Editing a nanobody against a TonB family protein

The target, a TonB family protein from Cytophagales, has this sequence: MNQMIRCRAKAGLRVLLLLAAMPLLQLCRPTDPNPADNAVYTLAEVDQPPMPAGGDSGLNQFLATNLRYPAEAQRARIMGRLVVDFVVTRQGSITDVQVAQRLGGGCDEEAMRVVKLMPNWTPGQKNGQPVNVKTSKPFSFTML

The starting design is a nanobody of 112 residues: EVQLVESGGGLVQAGGSLRLSCVASGIDFSDLSFAWYRQPPGNERDWVATINKKGTKAADSVKGRFTVSRDNAKNTLYLQMNSLEPEDTATYYCWDAEDHIWGQGTLVTVSS

Folding the sequences together gives this model.
Amino acid sequence: MNQMIRCRAKAGLRVLLLLAAMPLLQLCRPTDPNPADNAVYTLAEVDQPPMPAGGDSGLNQFLATNLRYPAEAQRARIMGRLVVDFVVTRQGSITDVQVAQRLGGGCDEEAMRVVKLMPNWTPGQKNGQPVNVKTSKPFSFTML
Amino acid sequence: EVQLVESGGGLVQAGGSLRLSCVASGIDFSDLSFAWYRQPPGNERDWVATINKKGTKAADSVKGRFTVSRDNAKNTLYLQMNSLEPEDTATYYCWDAEDHIWGQGTLVTVSS
């Protein structure tokens, strides 16, 4: 059952009339958006960086299971590194996925697809509060 | 590829000190974001301290007792642990927040 958000800071500014017994909890609504809720921080600006799910092996296992070498890239013998930028939100979800360093051959699209499939991360923190953090993941495509 | 190797763990009595090291290879270490985590036996991995280009921050549970630092010339991250308590017993891990890479861990045991 979802719980309601307390509104005391803003509701307290409004005139509290003695208009009968008011269940203020019934009127509880989210406070006005804090502009910092939309701010996106860098890794250098946060106290605790965001962390992928599944402990030390979880991200590696996820990539081993889900990342594919595109057939076009294999045929063209395209190999190398690419980098995908993304935001881990204050809720742990992944947004704003973009390729920062491209490789081609369908590898860029494959890396973005895999990043979008990641389970929620532990969000980064600043001053004890979860925040949106821009980070990145390098990918290597090599043929054995 | 990036590799992190922790060392310096061991057995120490309560009230004692240890300094952990994490040597990084395969990356330019300067100004990157790194962190120390610890995993007590049978428990989840907990954040301990972070270092980045803006400075350092430590978890409340270790604030004032643990200090993170780095030596860029040696590509090495340090965790100085003072006033150790039995509750600090854990495997300590270095984590590269840029590449999302863990080290293998080093065990610290604090005896009463």

Residues are numbered sequentially along each chain, not by an antibody convention. The site centers on the target's stretch from L43 to P52, a short helix followed by a loop, with D56, W121 and S136 nearby. The binder's CDR2 meets target residues L43 to D47, while its CDR3 lies against P49 to P52, W121 and S136. From the binder's framework, Y37 and W102 rest on target M51, W47 covers target D47 and Q48, and R45 forms a salt bridge with target D56.

All structures and binding effects here are predicted from modelled interfaces, and none is measured. Each candidate edits the binder and is compared with the running best, initially the starting design.

How does E98->Y, in CDR3, change predicted affinity for the target?

Result: It probably lowers it sharply. The glutamate only grazes target L43, S136 and P138. The tyrosine packs against S136 and P138, and the binder's D99 gains a salt bridge with target R81. These added contacts do not explain the loss, and the starting design stays.

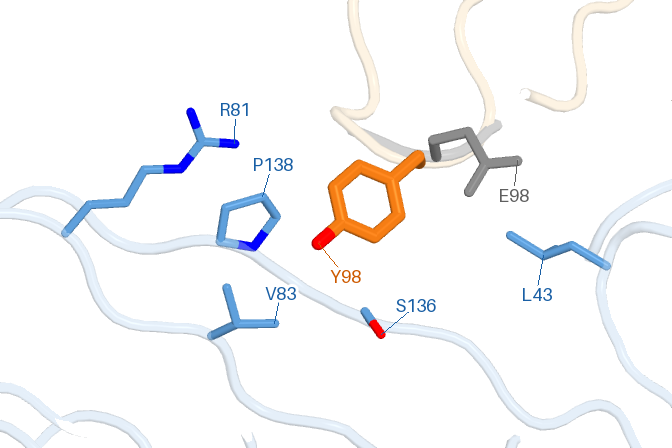
E98->Y near target L43, R81, S136 and P138, with the old side chain in gray, the new one in orange and target residues in blue. In every panel, a dashed line is a polar contact in that particular model; a bond that most other predictions lack is treated as absent in the text.

Would S33->R, in CDR1, help or hurt the predicted interaction?

Result: It would hurt badly. The serine sits at the edge of contact with target L43 and A44, and with arginine there the binder cannot be placed reliably. A long, charged side chain plausibly has too little room beside this nonpolar part of the helix. The edit is dropped.

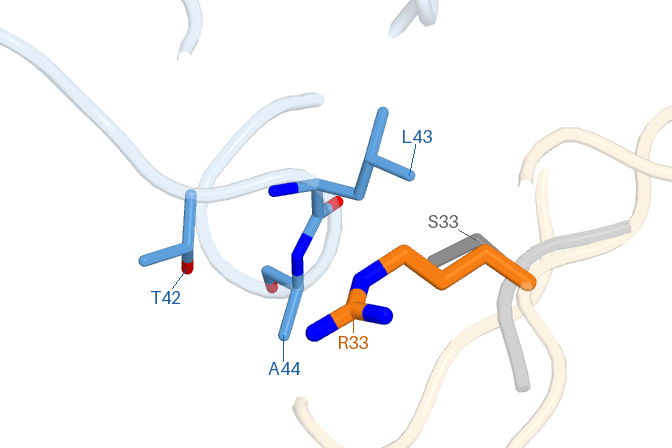
S33->R laid onto the earlier design's pose, with target T42, L43 and A44.

Is A35->E in CDR1, together with W95->F in CDR3, a predicted upgrade?

Result: No, a large downgrade. Beforehand, A35 brushes target P49 and W95 spreads across P49, P50, M51 and P52. Afterward, no dependable binding arrangement emerges. Glutamate may bring a charge too close to this hydrophobic stretch, and phenylalanine offers less surface to cover it, but their effects cannot be separated. Neither edit is kept.

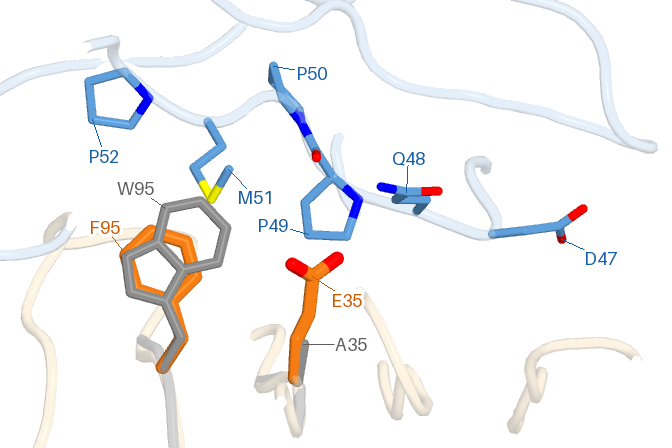
W95->F and A35->E laid onto the earlier design's pose, with target D47 through P52.

Is the H100->Y variant, edited in CDR3, predicted to lose affinity?

Result: No, it is predicted to gain affinity. Histidine packs against target W121 and hydrogen-bonds to the backbone of S136. Tyrosine keeps these contacts, extends the packing to P52, L59, S136 and K137, and adds a hydrogen bond to T135. Its larger ring and polar tip appear to suit a hydrophobic pocket bordered by a strand. This candidate becomes the running best.

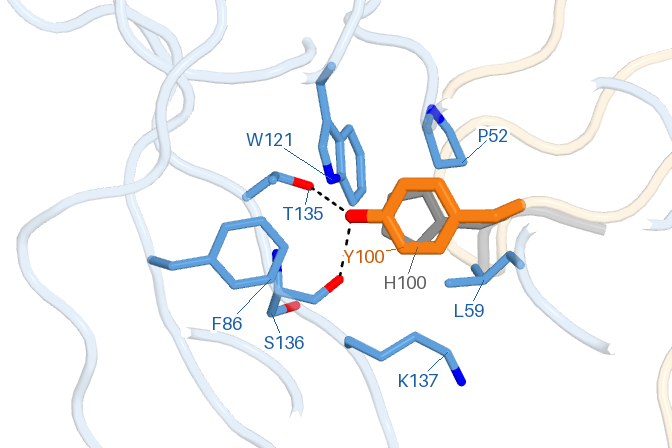
H100->Y among target P52, L59, W121, T135, S136 and K137.

For predicted binding, is the CDR2 variant with G55->R and K57->P an upgrade or a downgrade?

Result: An upgrade. Glycine makes no lasting contact, whereas arginine forms a salt bridge with target D47 and hydrogen-bonds to the backbone of E45 and V46. Proline rests against D47, as the lysine did. The gain comes even though R55 approaches the positive charge of target K126, and the binder's T50 and K54 stop packing against D47 and E45, respectively. Arginine's new bonds are a plausible cause, but proline may also help by stiffening the loop. Both edits are carried forward.

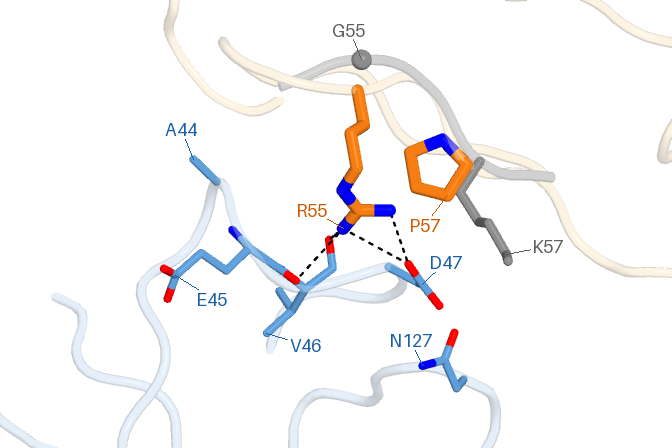
G55->R and K57->P beside target A44, E45, V46 and D47.

Is the A58->Y variant, edited in CDR2, predicted to bind more tightly than the running best?

Result: No, about as tightly. Neither alanine nor tyrosine holds a contact with the target, so the added ring seems to have nothing to work on. A58 stays.

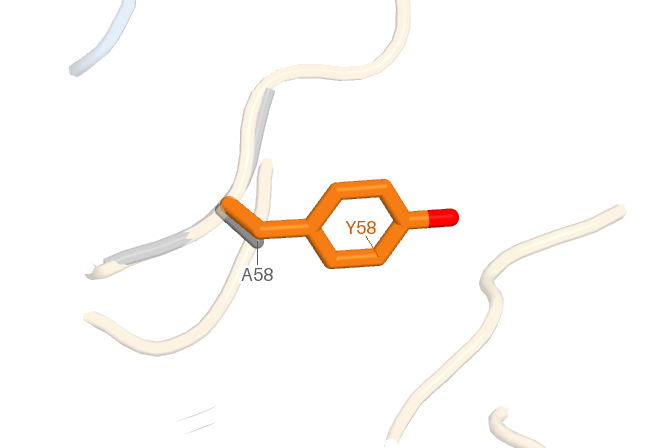
A58->Y, with no target residue close enough to be drawn.

How do R55->K, P57->T and Y100->P together change predicted affinity?

Result: They probably lower it greatly. The candidate has no trustworthy placement on the target. It alters the CDR2 residues that engage target D47 and removes the ring lying against L59 and W121. Proline could also distort CDR3, though no single edit can be blamed. The running best is unchanged.

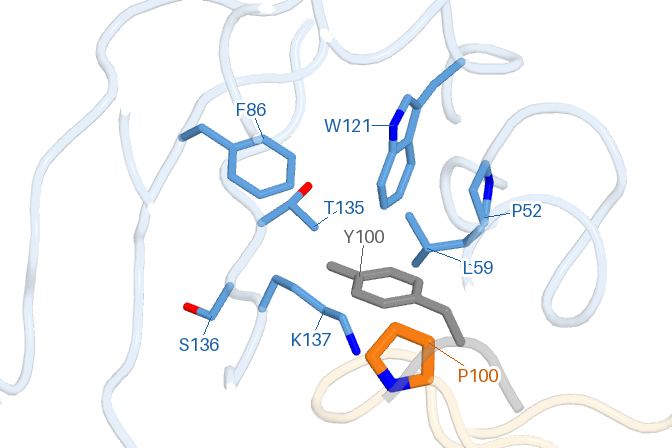
Y100->P with target P52, L59, W121, T135, S136 and K137.

Would K54->R, in CDR2, help or hurt predicted binding?

Result: Neither, really. Lysine packs against target A44 and forms a salt bridge with E45. Arginine does the same, with some added packing on E45. Either positive side chain appears to serve, and K54 is retained.

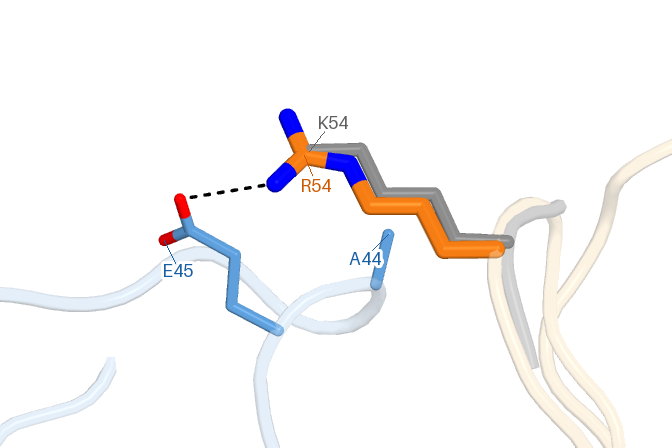
K54->R next to target A44 and E45.

Is the combination of T50->R and N52->W in CDR2 with A97->K in CDR3 a predicted upgrade?

Result: No, a steep downgrade. In the running best, T50 and N52 hydrogen-bond to the target backbone at D47 and A44, respectively, N52 also packs against A44, and A97 sits on P49. The variant finds no convincing fit. Every replacement is much larger than the original, so crowding is a reasonable guess, though the culprit is unknown. None is kept.

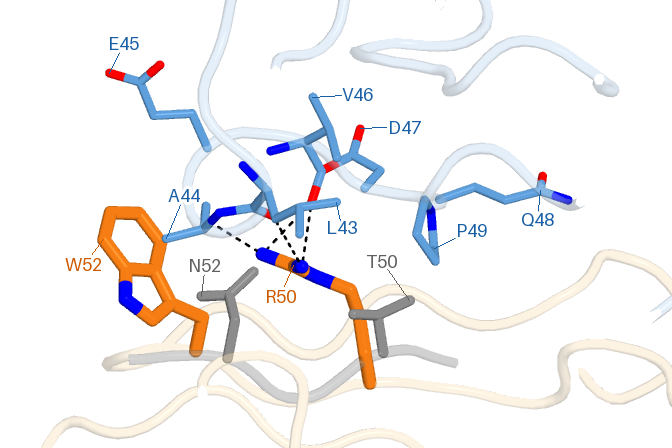
T50->R and N52->W along target L43 through P49.

Is the CDR1 variant with F29->V, L32->S and S33->V predicted to lose affinity?

Result: No, its predicted affinity rises. Positions 29 and 32 have no persistent target contact before or after. At 33, valine packs against target L43, which serine only skimmed. The binder's E98 also settles against L43 and its R45 against target D56, while K54 stops packing on A44. A compact hydrophobic side chain suits a leucine neighbor, but the other edits may contribute by reshaping the loop. All three enter the running best.

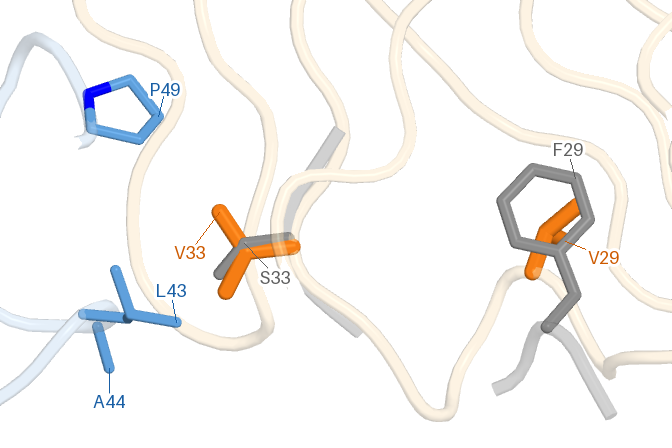
S33->V and F29->V, with target L43, A44 and P49.

For predicted binding, is the variant with V33->T, R55->K and Y100->M an upgrade or a downgrade?

Result: A major downgrade. Threonine still packs against target L43. Lysine keeps the salt bridge with D47 but loses arginine's hydrogen bonds to the backbone of A44, E45 and V46. Methionine still reaches L59, W121 and K137 but gives up P52, T135 and S136. Elsewhere, the binder's W95 comes off target M51, while A35 gains packing on P49, N52 a hydrogen bond to the V46 backbone, and K54 a salt bridge with E45. The hydrogen bonds lost at 55 and 100 may outweigh those gains, and the edits are discarded.

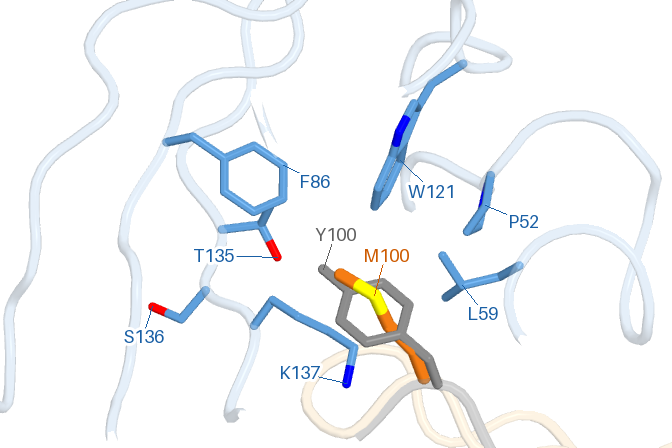
Y100->M among target P52, L59, W121, T135, S136 and K137.

Is the variant with A35->P, E98->D and Y100->S predicted to bind more tightly than the running best?

Result: No, far less tightly. The binder docks differently. P35 grazes target A76 and I78 instead of P49, and position 98 leaves L43 to pair with target R102, near the like charge of D108. S100 holds no contact at all. Losing the tyrosine may have loosened the original arrangement, although the other edits could share responsibility. The running best stands.

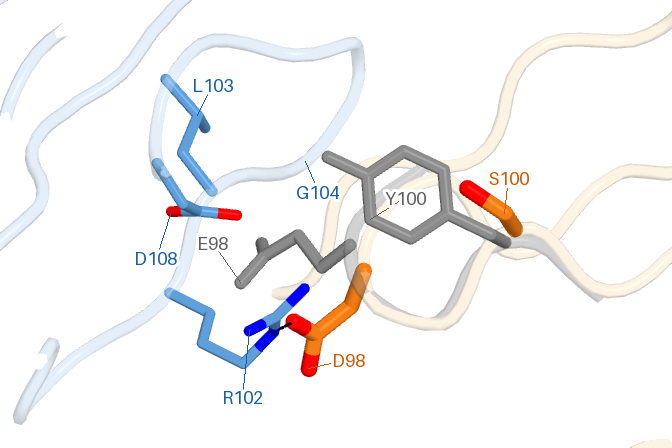
Y100->S and E98->D with the old binder laid onto the new pose, near target R102, L103, G104 and D108.

How do P57->Y, W95->Y and D99->M together change predicted affinity?

Result: They probably leave it about unchanged. Y57 keeps the packing on target D47, extends it to V46 and hydrogen-bonds to the A44 backbone. M99 packs against P138, which aspartate hardly reached. However, Y95 only brushes M51 and P52, where tryptophan packed. The binder's R55 also loses its D47 salt bridge and its bond to the E45 backbone, and R45 stops packing on target D56. Gains and losses seem to cancel, and the edits are not adopted.

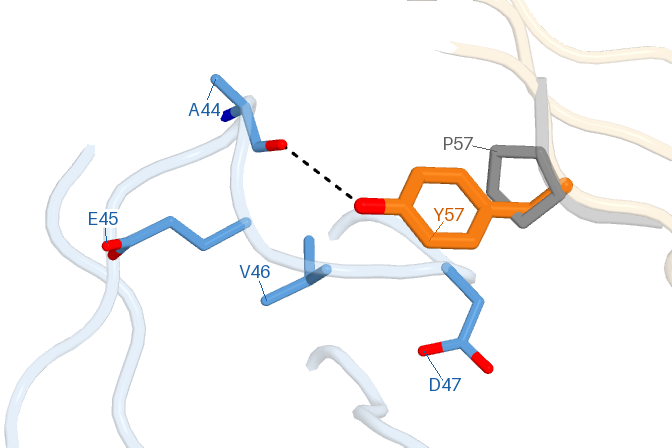
P57->Y beside target A44, E45, V46 and D47.

Would Y100->F help or hurt the predicted interaction?

Result: It would hurt. Phenylalanine still packs against target P52, L59, W121 and K137, but loses the hydrogen bond to T135 and both the packing and the backbone hydrogen bond at S136. Only the hydroxyl has been removed, which suggests that this group helps secure the ring against the target's strand. Y100 stays.

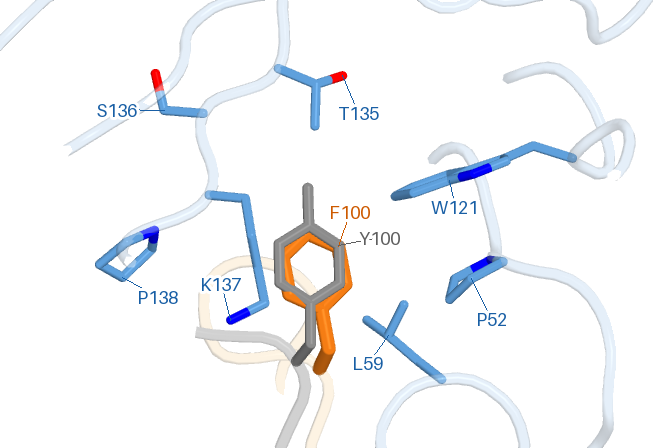
Y100->F among target P52, L59, W121, T135, S136 and K137.

Is P57->L a predicted upgrade?

Result: No, a large downgrade. Leucine packs against target D47 just as proline does, so the contacts do not account for it. Proline may help shape CDR2, though the Y57 candidate holds level without it when other edits are present. P57 stays.

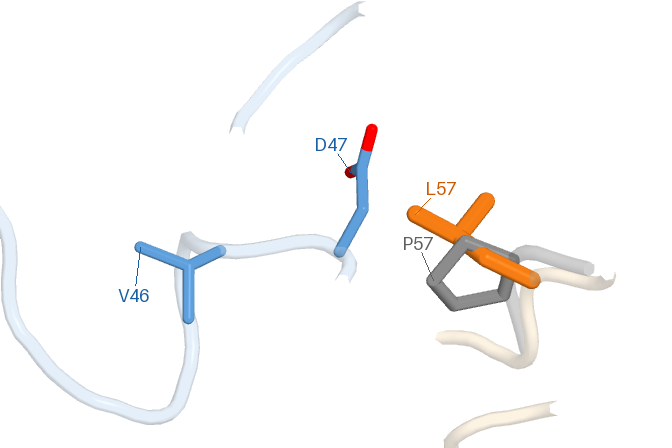
P57->L next to target V46 and D47.

The best design overall carries F29->V, L32->S, S33->V, G55->R, K57->P and H100->Y. It is predicted to bind far better than the starting design, with a confidently modelled interface.

Its sequence is: EVQLVESGGGLVQAGGSLRLSCVASGIDVSDSVFAWYRQPPGNERDWVATINKKRTPAADSVKGRFTVSRDNAKNTLYLQMNSLEPEDTATYYCWDAEDYIWGQGTLVTVSS

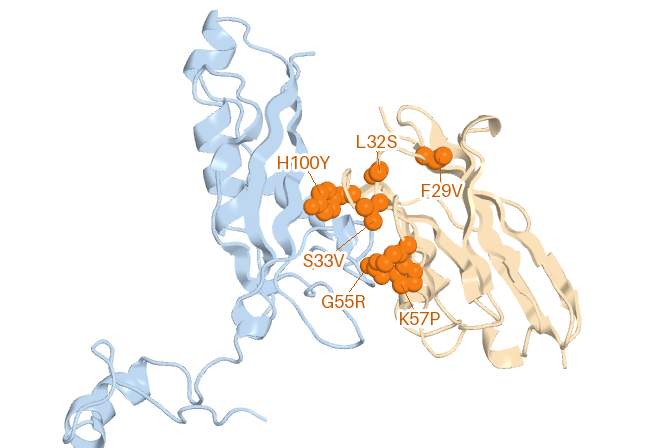
The final complex, with the target in pale blue, the binder in pale orange and side chains that differ from the start as orange spheres.

The predictions favor tyrosine at binder position 100, with its ring against target P52, L59 and W121 and hydrogen bonds to T135 and S136. It outperforms both histidine and phenylalanine in single edits. With less certainty, because they arrive in combined edits, they favor arginine at 55 to engage target D47 and the nearby backbone, proline at 57, and a compact hydrophobic residue at 33 against target L43.

The favored designs also keep the binder's Y37, W95 and W102 over target M51 and P52, W47 over D47 and Q48, and R45 paired with D56. Small polar residues at 50 and 52 bond to the target backbone, and alanine at 97 rests on P49. The tested changes at 54 and 58 make little difference. The predictions argue against arginine at 33, leucine at 57 and tyrosine at 98, and more tentatively against bulky or charged replacements at 35, 50, 52 and 97.